Swaps in a nanobody against a DUF503 domain-containing protein

Target, a DUF503 domain-containing protein from Bacillota: MKHRLGLLSLELHFPLAHSLKDKRAIVKSLIAKIRGRFNVSVAEVGHQEVWQRARIVIAVVSGNALEVEKTFAAITNFVESALAEGTILDATEELF

Starting nanobody, numbered sequentially along the chain: EVQLVESGGGLVQAGGSLRLSCVASGITFSPFAVAWYRQPPGNERDWVATIGRRKTLYADSVKGRFTVSRDNAKNTLYLQMNSLEPEDTATYYCWDFSAKIWGQGTLVTVSS

The two are predicted to dock like this:
Amino acid sequence: MKHRLGLLSLELHFPLAHSLKDKRAIVKSLIAKIRGRFNVSVAEVGHQEVWQRARIVIAVVSGNALEVEKTFAAITNFVESALAEGTILDATEELF
Amino acid sequence: EVQLVESGGGLVQAGGSLRLSCVASGITFSPFAVAWYRQPPGNERDWVATIGRRKTLYADSVKGRFTVSRDNAKNTLYLQMNSLEPEDTATYYCWDFSAKIWGQGTLVTVSS
């Protein structure tokens, strides 16, 4: 029996965010959308007090590494399309 | 050796245009996001524009006048600056968010 655990870390930038409150609402909405579309665990893990930055980590379990990679590509693409005035600054993947 | 090298700055009259380049060596530019910043004389560095995988974001002060682009085959980032104003006078820097390095900068001076 095979399984793989993957972690995707996304660094996010909201250079046009009006306030810390608006940034937090954007991140909360994004996390909810990710949970609603993908069978993953997701949490905000960095830059919680920084006005225009956030880091989120997504965890996925699958039967093989290719499926983990496909899921991370799909999430990355979804995040880019779901963010109206934000972008991904960096993405790192770890596979266990 | 890893570095970013900006070029194309110079003196230009208000209303004019310039095209800046930033070439990366020793690394490949991030496939996600790279950006232009600028530092006016005596001030902090200000964000100008970010080109991501699917979209490009601009500061309000440059929107409609500046266009950022990239050529991955040449490992080069560009900034086309049109309708330049004296307030655009600054040293322009490129920034790679993944490598977390700055270029050396290229000076743009816009005269009246």

All structures and binding effects here were predicted from computer models, and none was measured.

Trial 1. Following A33L/L57D/F97W, the binder was predicted to bind far less tightly than the template, the best design so far and here the starting nanobody. Binder A33 and F97 had rested on target L89, and CDR2 residue L57 on target P15 and E85 to T87. The variant had no reliable pose. Extra bulk may have crowded L89, and aspartate may have been repelled by E85.

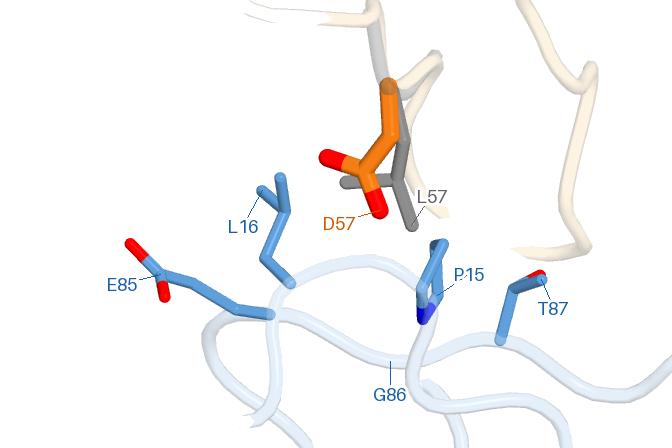
L57D on the earlier pose near target P15 and E85 to T87, with the old side chain gray, the new one orange and target residues blue. Each close-up shows one of several predicted models, with close polar atoms joined by dashes; the description keeps to bonds found in a majority of the models.

Trial 2. Carrying A33G/F97T/S98I, the binder formed a weaker predicted interaction than the template. Binder A33 in CDR1 and F97 in CDR3 both shrank, which plausibly left target L89 with less nonpolar cover. Binder S98 had only grazed target D90. The model settled on no clear placement.

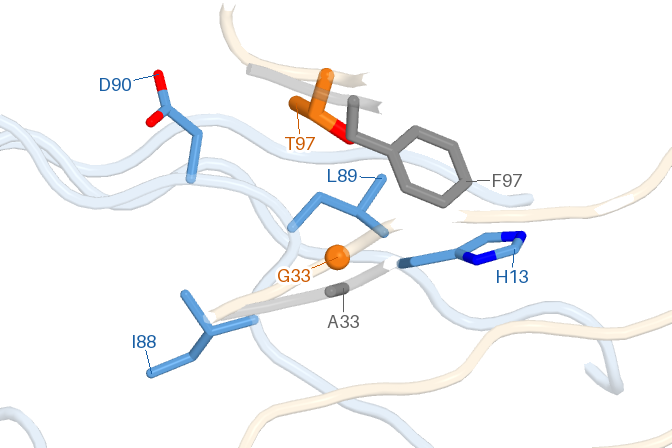
F97T and A33G near target H13 and I88 to D90.

Trial 3. The G52L/L57P/S98G variant showed greatly reduced predicted binding. Binder G52 had sat just against target T87, perhaps with little room for a side chain. Proline at 57 removed the leucine covering target P15 and could have distorted the CDR2 backbone. Without a dependable pose, neither explanation could be checked.

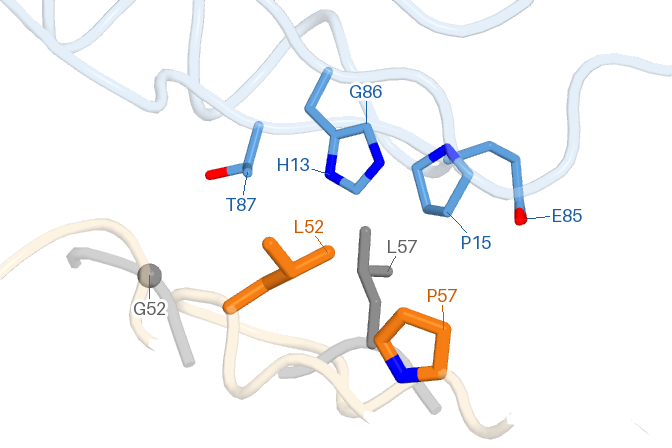
L57P and G52L near target H13, P15 and E85 to T87.

Trial 4. As a result of R53P/K55Y/F97M, much predicted affinity was lost. Binder R53 had formed a salt bridge with target E80 and a hydrogen bond to N77, while binder K55 had bonded to the backbone of target E80 and L83. The swaps removed two positive charges from this acidic site and the aromatic ring beside target L89. No convincing complex emerged.

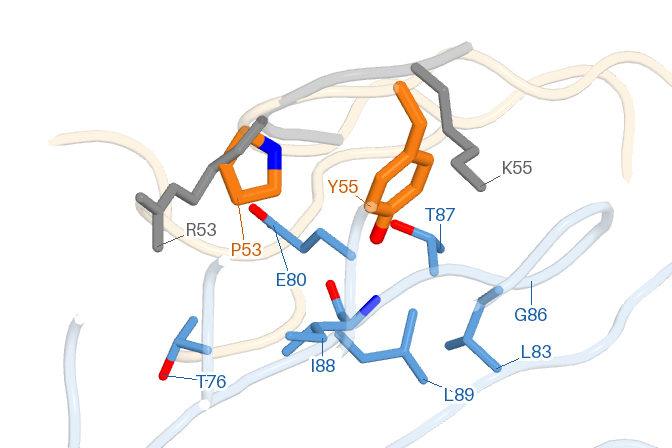
K55Y and R53P on the earlier pose near target E80, L83 and I88.

Trial 5. Following R54T/K55Y, the binder was expected to bind far less tightly, and its placement became uncertain. Binder R54 had made another salt bridge to target E80. Threonine could not replace that charge, and tyrosine's single hydroxyl was probably a poor substitute for a lysine amine that can serve several backbone carbonyls.

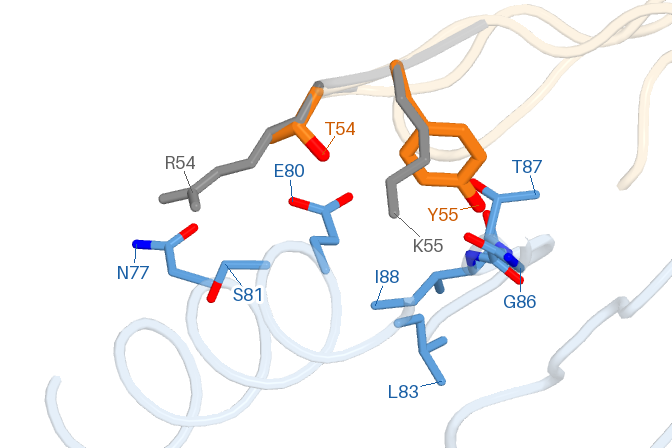
K55Y and R54T on the earlier pose near target N77, E80 and L83.

Trial 6. Carrying F32V/R54D/K55L, the binder formed a much weaker modelled interaction than the template. The CDR1 ring of F32 had lain across target I88, D90 and A91, and valine offered less surface. Aspartate at binder 54 likely repelled target E80, while leucine at 55 had no side-chain hydrogen bond donor. No trustworthy pose was found.

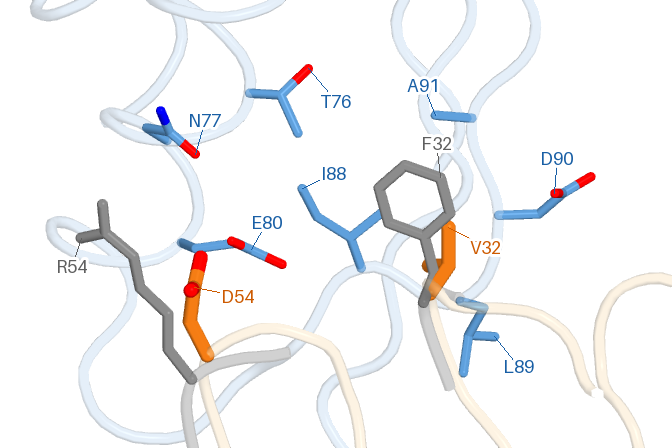
F32V and R54D on the earlier pose near target E80, I88, D90 and A91.

Trial 7. The R54K/F97I/A99D variant showed greatly improved predicted binding and became the template. Binder I97 kept the contact with target L89, reached E11 and made a hydrogen bond through its backbone to target R53. Binder D99 came just within reach of target V50 and R53, and binder T50 gained a hydrogen bond to target H13. Binder K54 still lay against target E80 but without the salt bridge, and binder R53 lost its bond to target N77. A closer fit along the target's strands may have outweighed those losses, though no single swap could be credited.

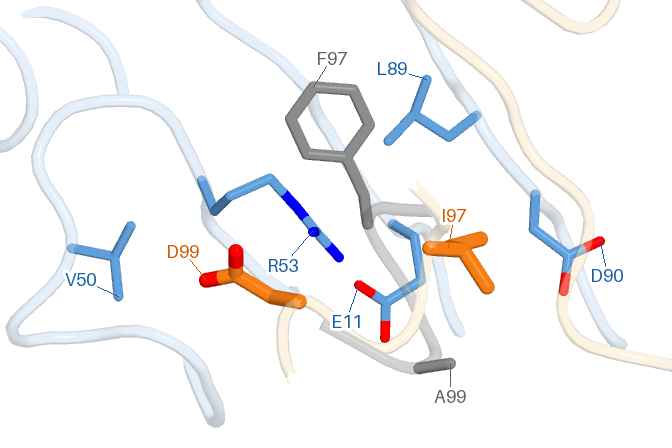
F97I and A99D, with the old binder laid onto the new pose, near target E11, V50, R53 and L89.

Trial 8. As a result of G52N/R53N/K54V, predicted affinity fell sharply. In the template, binder R53 had paired backbone to backbone with target I88 and leaned on I88 and A91. Shorter side chains at 53 and 54 may have covered less of that strand and of target E80, and asparagine at 52 may have crowded the pairing. The variant could not be placed reliably.

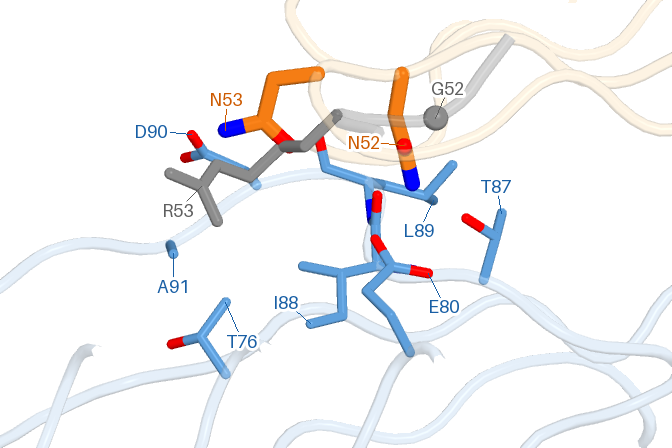
R53N and G52N on the earlier pose near target E80, T87, I88 and A91.

Trial 9. Following V34T/G52L/L57W, the binder was predicted to bind far less tightly. Binder V34 had touched target L89, so threonine brought a hydroxyl to a nonpolar contact. The other swaps added bulk on the binder surface facing target G86 to I88. Crowding was a plausible cause, although there was no clear pose to confirm it.

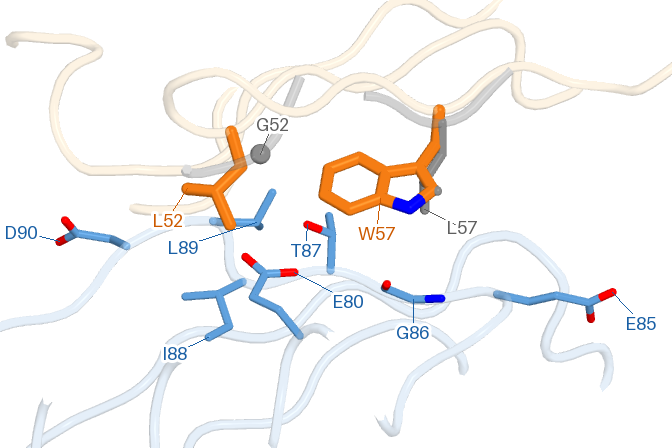
L57W and G52L on the earlier pose near target E85 to L89.

Trial 10. Carrying R53L/K54Y/S98Q, the binder formed a stronger predicted interaction than the template and replaced it. Binder L53 kept the backbone pairing with target I88 and lay along L89, D90 and A91. Binder Y54 spread over target T76, E80 and I88, where lysine had touched only E80. Binder Q98 brushed target H47 and R53, and the backbone of binder D96 gained a bond to that arginine. Broader packing may have accounted for the gain.

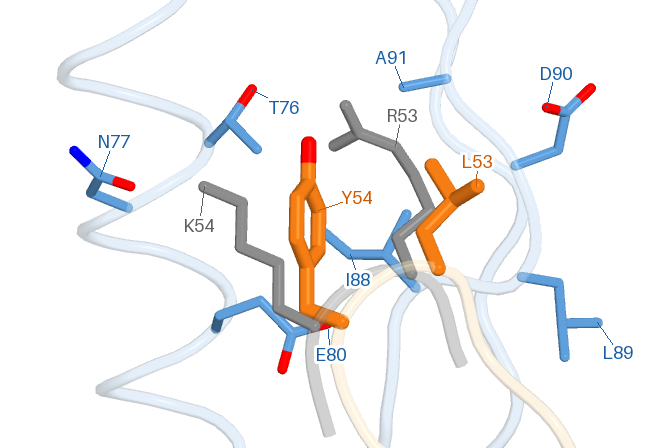
R53L and K54Y near target T76, E80 and I88 to A91.

Trial 11. The Y54K/T56A variant showed improved predicted binding and was carried forward as the template. The restored binder K54 gave up tyrosine's packing on target T76 and I88, but hydrogen-bonded to target N77 and, through a backbone contact, to E80. Binder position 56 had no lasting contact with either side chain. Lysine's polar contacts seemed the likelier benefit, but the swaps were not separated. The gain came despite lost bonds from binder Y37 to target H13 and Q52, and from binder D96 to target R53.

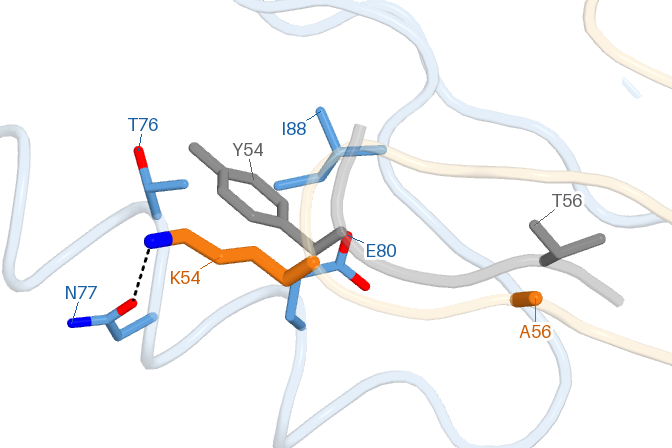
Y54K and T56A near target T76, N77, E80 and I88.

Trial 12. As a result of T50M/I97P, a great deal of predicted affinity was lost. Binder M50 touched target H13, T87 and L89 but lacked threonine's hydrogen bond to H13. Binder P97 stayed on target L89 without the backbone bond to target R53, perhaps because proline has no amide hydrogen. The pose shifted, and binder A33 took over from L53 in pairing with target I88. The new packing apparently did not compensate.

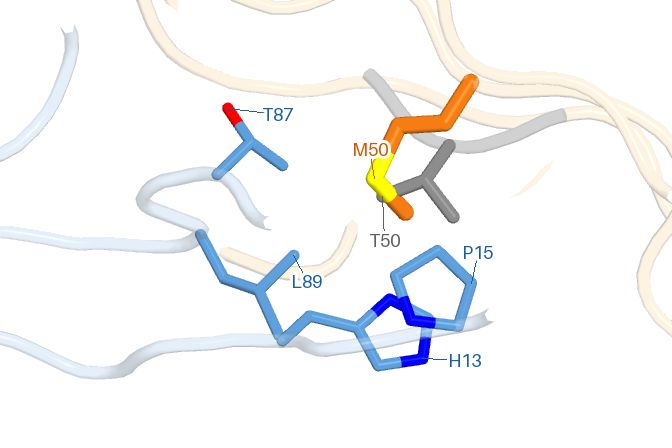
T50M near target H13, P15, T87 and L89.

Trial 13. Following L53K/K55H/D96W, the binder was expected to bind far less tightly. Binder K55 had been making a salt bridge to target E80 and bonds to the backbone of E80, L83 and G86, a network that a shorter, mostly neutral histidine was unlikely to sustain. Binder 53 traded leucine for a charge beside target I88 and L89, and binder 96 became bulky near target R53. The pose was unresolved.

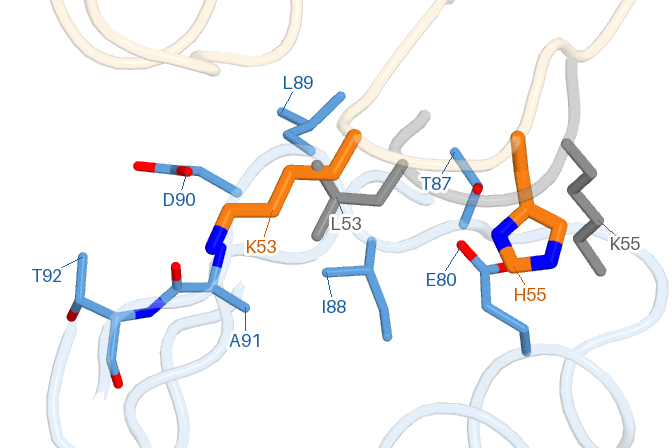
K55H and L53K on the earlier pose near target E80 and T87 to A91.

Trial 14. Carrying I51A/G52D/L57I, the binder formed a far weaker predicted interaction than the template and had no credible placement. Binder I51 and G52 had only skimmed the target strand around L89. Aspartate at 52 may have found no room there, and isoleucine, which branches nearer the backbone than leucine, may have fitted target P15, G86 and T87 less well.

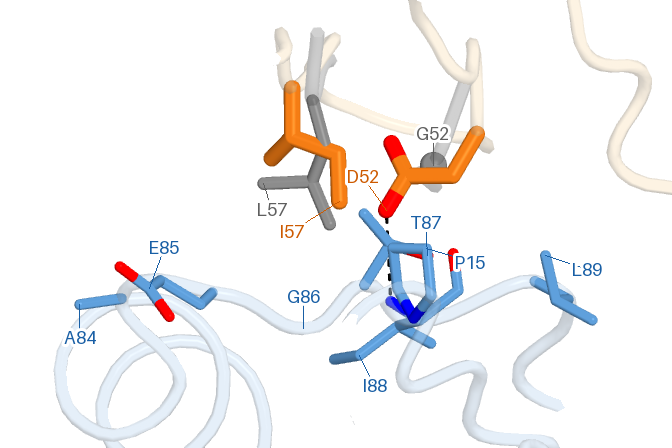
L57I and G52D near target P15 and G86 to L89.

Trial 15. The L53V/I97P variant showed greatly reduced modelled binding. The pose moved, and binder V53 left target I88 to A91 for E80, while binder F32 took up part of that strand. Binder P97 again lacked the bond to target R53, and binder T50 lost target H13. Both proline variants at 97 had shifted, which suggested a role for this backbone bond, though each carried a second swap.

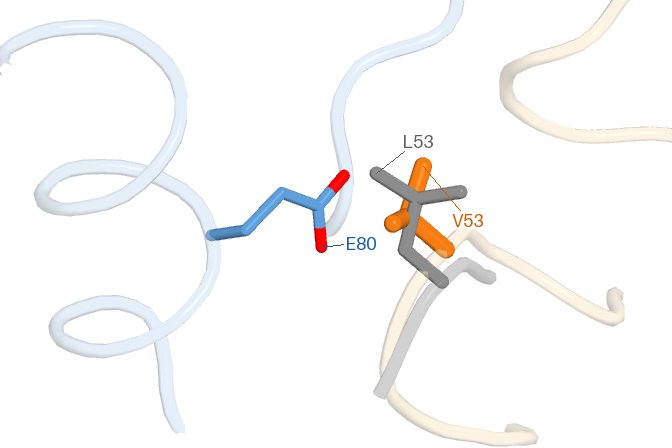
L53V, with the old binder laid onto the new pose, near target E80.

Trial 16. As a result of L53V/K55Q/I97D, predicted affinity dropped steeply. Binder V53 kept the pairing with target I88 but no longer reached L89 or A91. Binder Q55 made a hydrogen bond to target E80 in place of lysine's salt bridge and three backbone bonds. Binder D97 gained a salt bridge to target R53 but left L89, and binder W95 came away from target H13 and R53. One new ion pair seemingly could not offset so much.

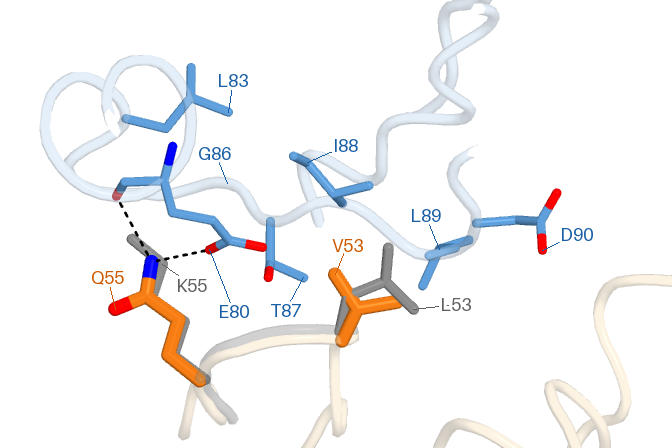
L53V and K55Q near target E80, L83 and G86 to D90.

Trial 17. Following L53Y/K54Q/K55M, the binder was predicted to bind far less tightly. Binder Y53 preserved the backbone pairing and most of leucine's packing, missing only target L89. Binder Q54 and M55 made just glancing contact, and the lysines' bonds to target N77, E80, L83 and G86 were gone. Losing those charged donors was the likeliest cause.

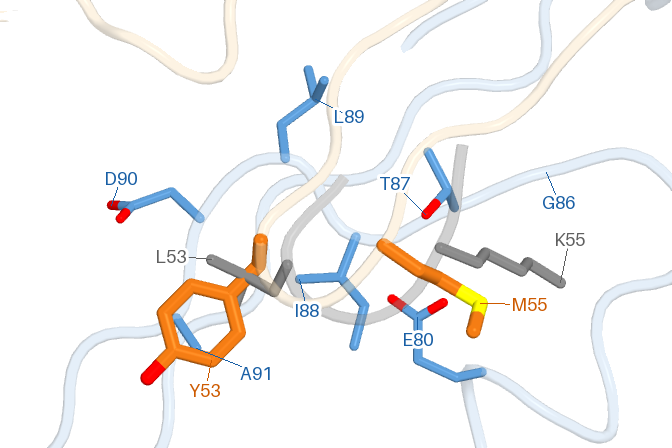
L53Y and K55M near target E80 and G86 to A91.

Trial 18. Carrying K54V/L57N, the binder formed a much weaker predicted interaction than the template. Binder V54 touched target E80 but made neither of lysine's hydrogen bonds. Binder N57 bonded to target T87 and the G86 backbone, yet gave up leucine's packing, including that on P15. Binder Y37 regained its bonds to target H13 and Q52, while binder L53 and K55 each lost contacts. The new polar bonds appeared to be a poor exchange.

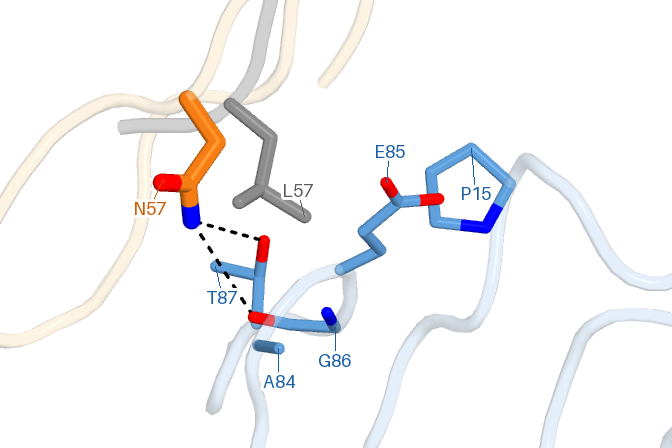
L57N near target P15 and A84 to T87.

The best design overall came from trial 11. It carried R53L/R54K/T56A/F97I/S98Q/A99D, had a confidently modelled interface and was predicted to bind far more tightly than the starting nanobody.

Final nanobody: EVQLVESGGGLVQAGGSLRLSCVASGITFSPFAVAWYRQPPGNERDWVATIGLKKALYADSVKGRFTVSRDNAKNTLYLQMNSLEPEDTATYYCWDIQDKIWGQGTLVTVSS

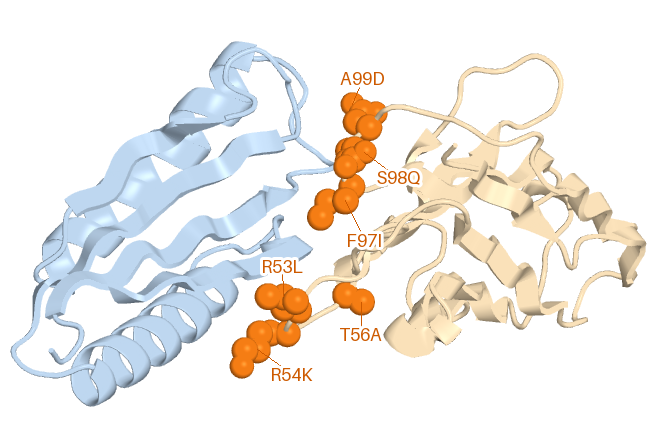
The final complex, with the target pale blue, the binder pale orange and side chains that differ from the start as orange spheres.

The predictions favored a binder that paired its backbone with target I88 and covered L89 with nonpolar side chains, here L53, V34 and I97. At target N77, E80 and the following loop they favored long, positive donors, supplied by binder K54 and K55. Tyrosine was tolerated at 54, but every variant that replaced K55 fared far worse. Binder L57 and W47 covered target P15, binder T50 offered a hydroxyl to target H13, and binder W95 and the I97 backbone engaged target R53.

The predictions disfavored variants with any side chain at binder 52, proline at 53, 57 or 97, short or acidic residues at 54, or any tested replacement for L57. Since swaps always came in groups, these preferences remained inferences about individual positions.